The starting design is a nanobody that sits against NirD, the small subunit of nitrite reductase from Alteromonadales, using its framework face together with all three CDRs.

Target sequence: MTTLAYADEQLSTATQSQRWVDICRQDQLIEDTGVAALLENGKQVAIFQLALKAQQIYAVSNFDPIGQANVLYRGIVGCVNSEPVVASPLFKQPFSLIDGRCVTDESISISVYPTRINDGKVQLLISD

Starting nanobody: EVQLVESGGGLVQAGGSLRLSCVASGISISGSLLAWYRQPPGNERDWVATINGDVPRYADSVKGRFTVSRDNAKNTLYLQMNSLEPEDTATYYCWDKDHKIWGQGTLVTVSS

In silico complex, binder last:
């Protein structure tokens, strides 16, 4: 099971502000295996580092809106038409790691978070 | 009434540049995750670039040559394409994730 990580955050920003939030250390990521993290606002994110994409890090909502559960960190990563995706472990729908759309039903999508590495830590850009 | 309309496509020689525009109407793009995709003739649609807030991300095949940007006041998404090559020939589509709407596409043809 992938390690659950918490955001250590003292936010009081207005809804218009964005900030980079430390989520976990980079060495806690396992290639092509998701890591779940809980944000201060109660939302869960799934973080993936993809070997096939030059070790780029992707972050999406952990909530599968079809399966109604926080399970996407356990999903299988892959590509559909060269686009990186994660397939839900419940119903196998592929969600784009790029824009969050369900590739097979574009009326459904999940949140996507910009990511970066800062001083060995994975950061996500969070909005209120 | 809600739509995205791409423009700026056309025929260009290899090594040239084009700037694509995607104008939204009936919705505001402010705060949306916006993306460019392209569909080469006879092939599947490929991701090109995304801008989430002010943070861009690019496919490896276009990094360093293309620049995505937005102008929220003009309700417009842009793609500046430099150093174009024949493999960039495709129909380019814009996508607004938060409103779940695609543009109709603009054709870019790069001749050798």
């Amino acid at each position: 099971m992938t390690t659950l990580a918490y955001a250590d955050e003292q936010l009081s920003t207005a809804t218009q502000s964005q900030r980079w939030v430390d989520i976990c250390r980079q060495d806690q990521l396992i290639e092509d295996t998701g890591v779940a993290a809980l944000l201060e606002n109660g939302k869960q994110v799934a973080i993936f580092q993809l070997a096939l994409k030059a070790q780029q890090i992707y972050a999406v909502s952990n909530f599968d809106p079809i399966g109604q559960a926080n399970v996407l960190y356990r999903g299988i990563v892959g590509c559909v038409n060269s686009e990186p995706v994660v397939a839900s472990p419940l119903f196998k729908q592929p969600f784009s790691l790029i824009d969050g759309r369900c590739v097979t039903d574009e009326s459904i999508s999940i949140s996507v978070y910009p990511t970066r590495i800062n001083d060995g830590k994975v950061q996500l850009l969070i909005s209120d | 009434e809600v739509q995205l309309v791409e423009s700026g496509g056309g025929l260009v020689q290899a090594g040239g540049s084009l700037r694509l525009s995607c104008v939204a109407s009936g919705i505001s793009i402010s705060g949306s995750l916006l993306a460019w995709y392209r569909q080469p003739p006879g092939n599947e649609r490929d991701w090109v670039a995304t801008i989430n807030g002010d943070v861009p991300r690019y496919a490896d095949s276009v990094k360093g040559r293309f620049t995505v940007s937005r102008d929220n006041a003009k309700n417009t998404l842009y793609l500046q394409m430099n150093s174009l090559e024949p493999e960039d020939t495709a129909t380019y589509y814009c996508w607004d994730k938060d409103h779940k709407i695609w543009g109709q596409g603009t054709l870019v043809t790069v001749s050798s």

Numbering runs sequentially along each chain, not by an antibody scheme. All structures and changes in binding here come from a computational model assessing predicted interfaces, and none is measured.

The nanobody's Y37, W95 and K97 gather around a target loop carrying D99 and R101, while its W47 and T50 rest on the neighbouring I98. CDR2 covers the target's P114 and reaches the strand containing I57 and Y58. On the other flank, the nanobody's K100 and W102 meet the target's S107 and E106. Each step modifies the reference, meaning the best design so far.

We begin with V55T in CDR2, where the valine rests against the target's P114. The change is expected to hurt badly, and the model no longer places the nanobody with confidence. Threonine keeps valine's shape but trades a methyl for a hydroxyl, so this spot probably needs a nonpolar surface.

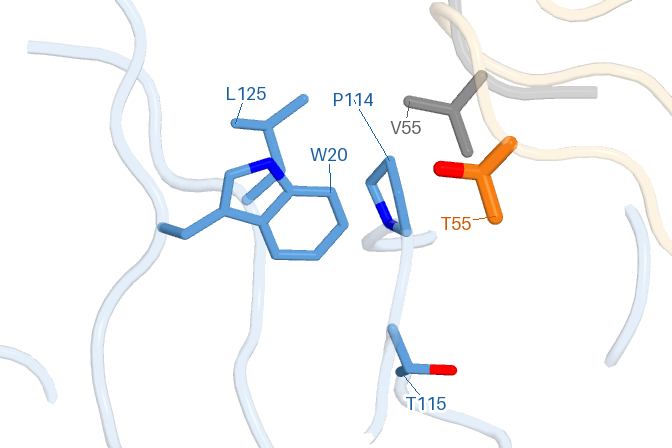
V55T near the target's W20, P114, T115 and L125, with the old side chain gray, the new one orange and target residues blue. The close-ups each come from a single predicted structure, whose polar contacts are dashed; a bond that most other predictions lack is treated as absent in the text.

L33V shortens a CDR1 leucine that touches the target's D99 and V112. This is expected to help, and it becomes the reference. Valine keeps only the D99 contact, and the nanobody's Y37 loses its hydrogen bond to that residue. However, its W47 gains a backbone-to-backbone hydrogen bond with the target's N81, and its W95 reaches E106. The smaller side chain may let the framework settle more closely.

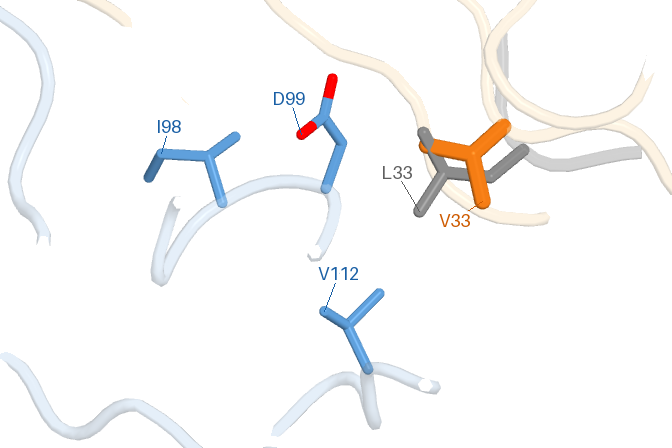
L33V beside the target's I98, D99 and V112.

V55D puts a charge on the valine position, which now lies against both W20 and P114 of the target. A large loss in binding is expected, and no reliable pose emerges. Burying a carboxylate against tryptophan and proline rings would be costly, consistent with the threonine result.

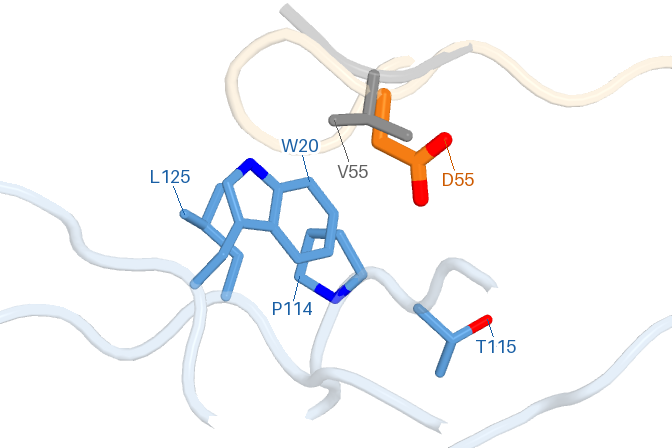
V55D overlaid on the earlier pose, with the target's W20, P114, T115 and L125.

R57P replaces a CDR2 arginine that hydrogen-bonds to the target's Q56, T115 and I57 backbone and lies along Y58 and I98. It is expected to hurt. Proline holds only I98, and the nanobody's V33, Y37 and N52 lose their packing on D99, E83 and P114, respectively. Without the arginine's reach and hydrogen-bond donors, the wider interface seems to loosen.

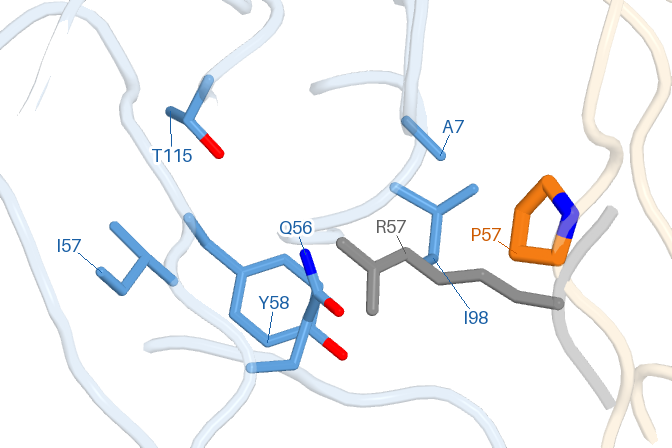
R57P among the target's A7, Q56, I57, Y58, I98 and T115.

Back in CDR1, V33S alters the valine that leans on the target's D99. The model expects this to hurt considerably and cannot settle on a pose. Although serine could in principle hydrogen-bond to aspartate, the position appears to need some nonpolar bulk, with valine a better fit than leucine.

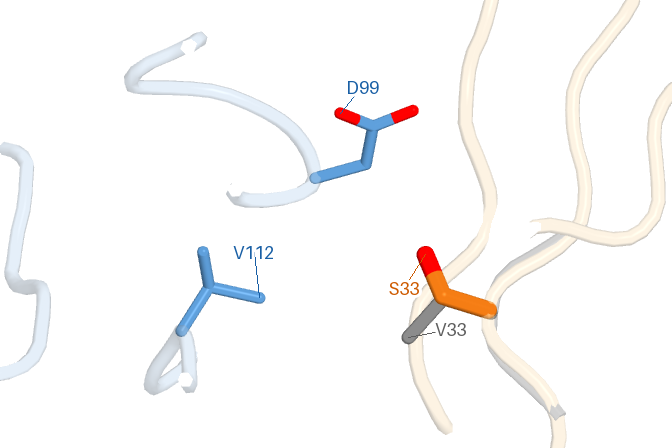
V33S overlaid on the earlier pose, with the target's D99 and V112.

In CDR3, K100R exchanges the lysine lying against the target's E106 and S107 for another cation. Conservative as that is, it is expected to hurt severely, leaving the placement uncertain. Charge alone evidently is not enough, and the broad guanidinium may fit poorly where lysine's slim tip does.

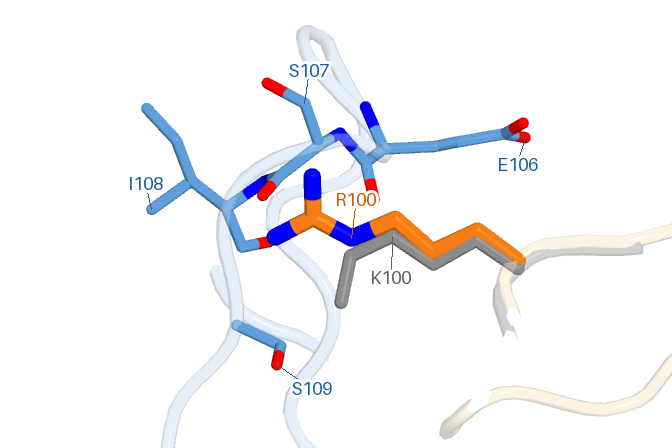
K100R overlaid on the earlier pose, with the target's E106, S107, I108 and S109.

K97T shortens another CDR3 lysine, which packs against the target's D99 and hydrogen-bonds to the backbone of D99 and I110. The expected damage is large. Threonine still touches D99 but makes neither backbone bond, and the nanobody's W95 leaves E106. Hydrogen bonds gained from its Y37 to D99 and its K100 to S109 do not compensate. A short side chain branched at the beta carbon may suit this site poorly.

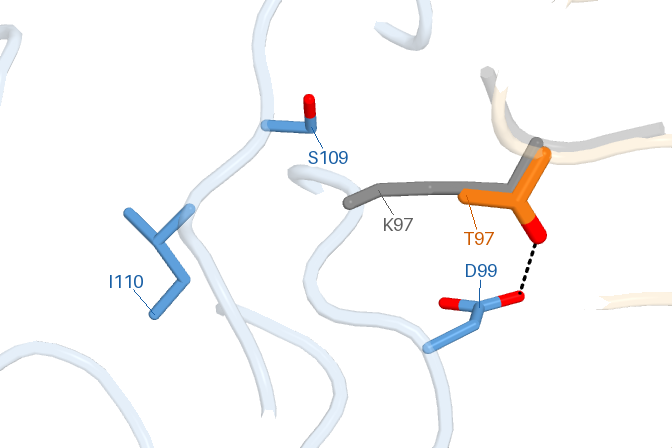
K97T beside the target's D99, S109 and I110.

Next comes W95Y, at a CDR3 tryptophan that donates a hydrogen bond to the target's D99 and packs against R101 and E106. It is expected to hurt greatly, with no dependable pose. Tyrosine is also aromatic and a donor, but probably cannot reproduce both the indole's broad face and the position of its NH.

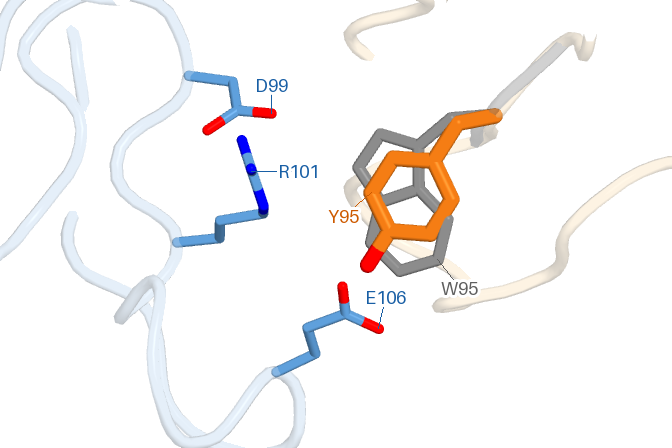
W95Y overlaid on the earlier pose, with the target's D99, R101 and E106.

N52Q adds a methylene to the CDR2 asparagine that touches the target's P114. Predicted binding suffers heavily, and the model loses confidence in the docking. With the amide chemistry unchanged, the extra length is the likely trouble, though that single contact says little about why.

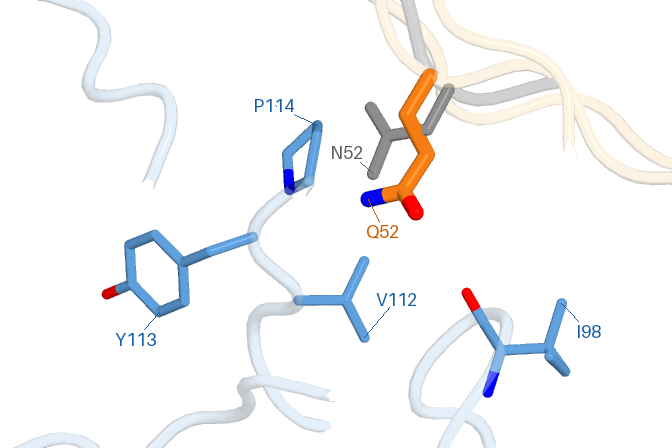
N52Q near the target's I98, V112, Y113 and P114.

G53S gives a side chain to the adjacent CDR2 glycine, which has no consistent contact with the target. The change is expected to help and joins L33V in the reference. Serine hydrogen-bonds to the target's Q18, plausibly extending the interface without disturbing the rest. It may also stiffen the loop.

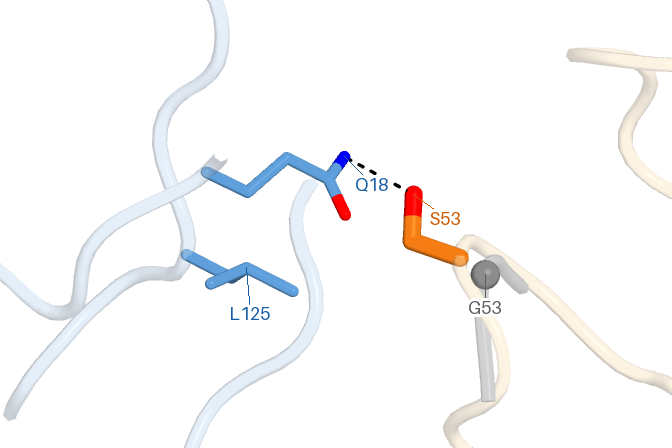
G53S with the target's Q18 and L125.

K97M removes the charge from the lysine that bonds to the target's D99 and I110 backbone and packs on D99. This is expected to help, so methionine is carried forward. The backbone bonds go, but the new side chain lies against the target's D99, R101 and S109. A flexible, unbranched chain seems to fill this space well, and losing a positive charge near R101 may contribute.

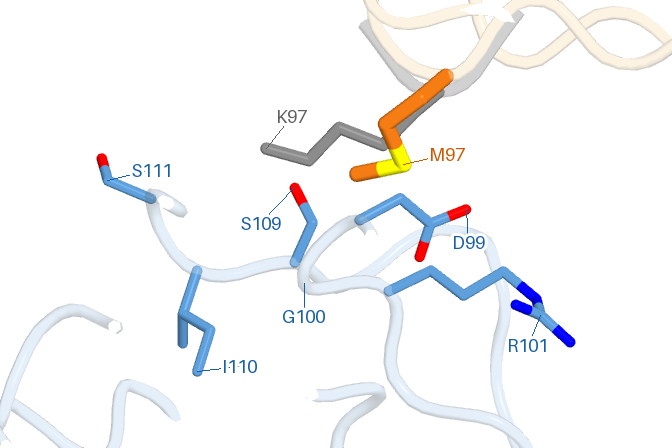
K97M among the target's D99, G100, R101, S109, I110 and S111.

K100F puts a ring in place of the lysine that now touches the target's S107 and hydrogen-bonds to S109. It is expected to hurt sharply, and no convincing pose is found. Phenylalanine offers the serines no conventional hydrogen bond and, like arginine, ends in a wide, flat group that may not fit.

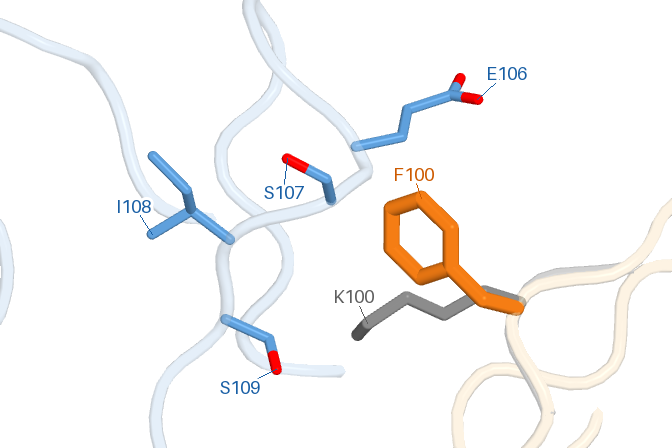
K100F overlaid on the earlier pose, with the target's E106, S107, I108 and S109.

R57T tries a small polar residue for the arginine that spans the target's Q56, I57, Y58, I98 and T115. A steep loss is expected, and the nanobody's position becomes unclear. Threonine can hydrogen-bond, but is presumably too short to reach the arginine's partners.

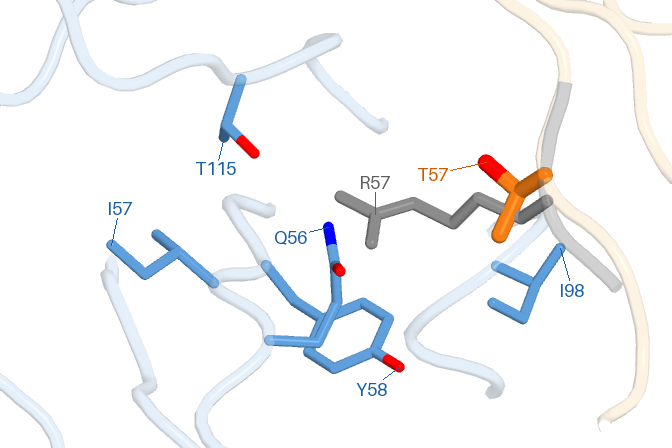
R57T with the target's Q56, I57, Y58, I98 and T115.

M97Y brings an aromatic ring to where methionine nestles against the target's D99, R101 and S109. The model expects it to hurt a great deal and gives no trustworthy pose. A rigid, bulky ring probably cannot follow the path methionine takes.

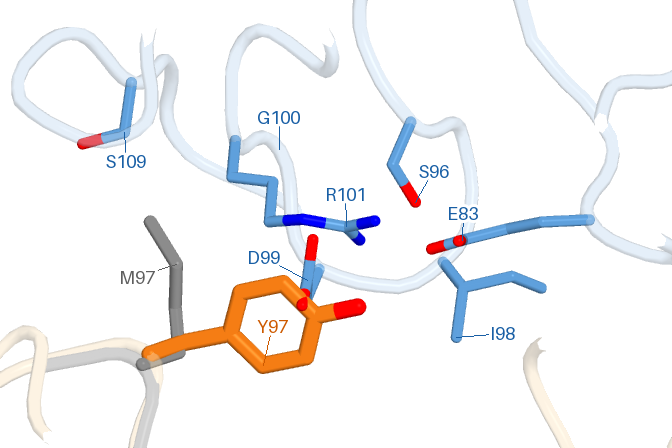
M97Y overlaid on the earlier pose, with the target's E83, S96, I98, D99, G100, R101 and S109.

M97N offers the same target residues, D99, R101 and S109, a small amide instead of methionine. It is expected to make little difference, and the reference keeps methionine. Asparagine packs on D99 and bonds to its backbone, as lysine did, and the nanobody's K100 gains a bond to the E106 backbone. In exchange, its Y37 loses packing on E83 and its W95 loses the bond to D99. The gains and losses appear to cancel.

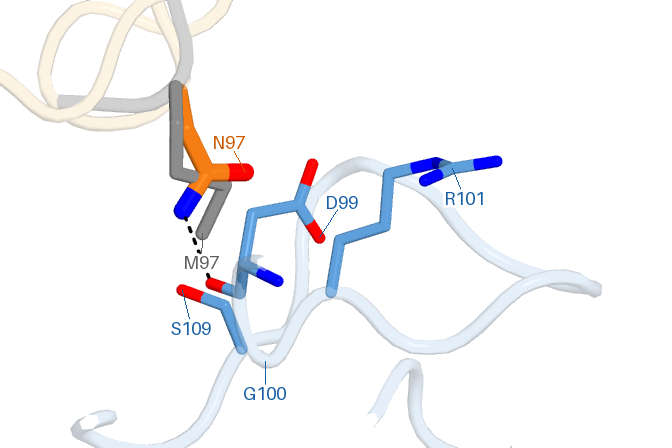
M97N beside the target's D99, G100, R101 and S109.

With M97L, the side chain against the target's D99, R101 and S109 stays hydrophobic but acquires a branch. This is expected to hurt. Leucine touches the same residues, and the nanobody's N52 even adds a hydrogen bond to the V112 backbone, so the contacts do not explain the loss. Perhaps leucine has neither methionine's pliability nor asparagine's compensating hydrogen bond.

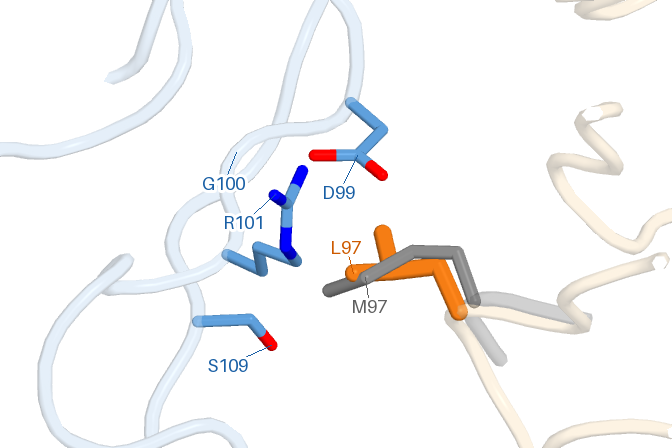
M97L beside the target's D99, G100, R101 and S109.

R57F swaps in a ring for the arginine that bonds to the target's Q56, T115 and I57 backbone and packs on Y58 and I98. It is expected to hurt badly. Phenylalanine keeps the packing but none of the hydrogen bonds. The nanobody's Y37 and W95 also lose packing on R101, and W95 its bond to D99, while K100 gains one to the E106 backbone. Together with proline and threonine, this suggests that the arginine's far-reaching polar tip is what matters.

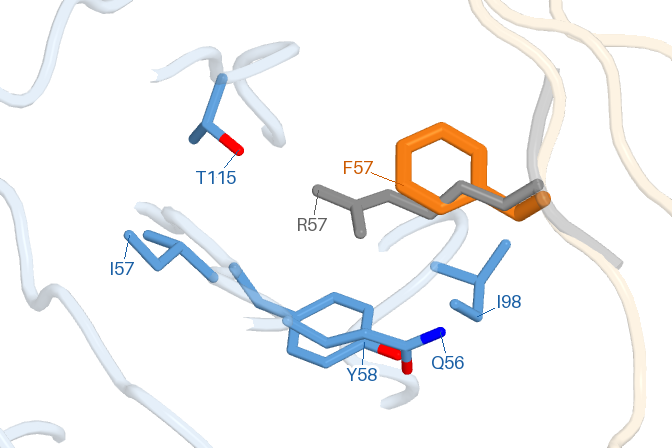
R57F with the target's Q56, I57, Y58, I98 and T115.

The best design overall carries L33V, G53S and K97M. It is predicted to bind far better than the start, with a confidently modelled interface.

Final nanobody: EVQLVESGGGLVQAGGSLRLSCVASGISISGSVLAWYRQPPGNERDWVATINSDVPRYADSVKGRFTVSRDNAKNTLYLQMNSLEPEDTATYYCWDMDHKIWGQGTLVTVSS

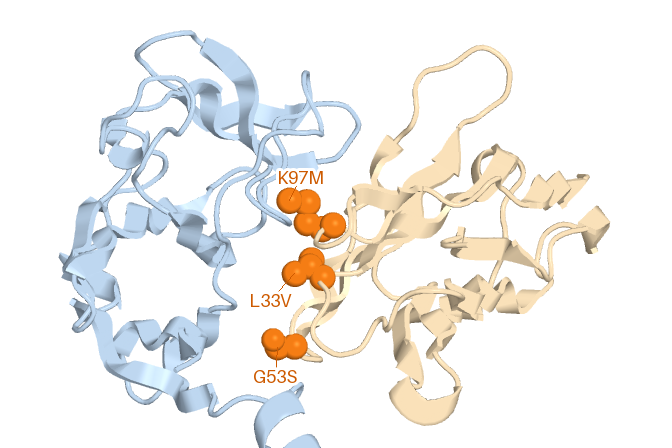
The whole final complex, with the target pale blue, the nanobody pale orange and the side chains changed from the start as orange spheres.

The predictions favor a binder that surrounds the target's I98, D99 and R101 with closely fitted side chains: tryptophan at nanobody position 95, a compact valine at 33, and flexible methionine at 97, where asparagine does about as well. In CDR2 they favor arginine at 57 to bond with the target's Q56, I57 and T115, nonpolar valine at 55 against W20 and P114, asparagine at 52, and serine at 53 to reach Q18. Lysine at 100 suits the target's S107 and S109. The framework's Y37, W47 and W102, never varied here, add modelled contacts with the target's N81, E83, R101 and E106, and its D60 forms a salt bridge with the target's K53.

The predictions disfavor polar replacements at nanobody positions 33 and 55, loss of the arginine at 57, wide side-chain ends at 100, and threonine, leucine or tyrosine at 97. Even conservative swaps such as N52Q and W95Y are expected to hurt, so this surface appears to select for exact length and shape as much as for chemical class.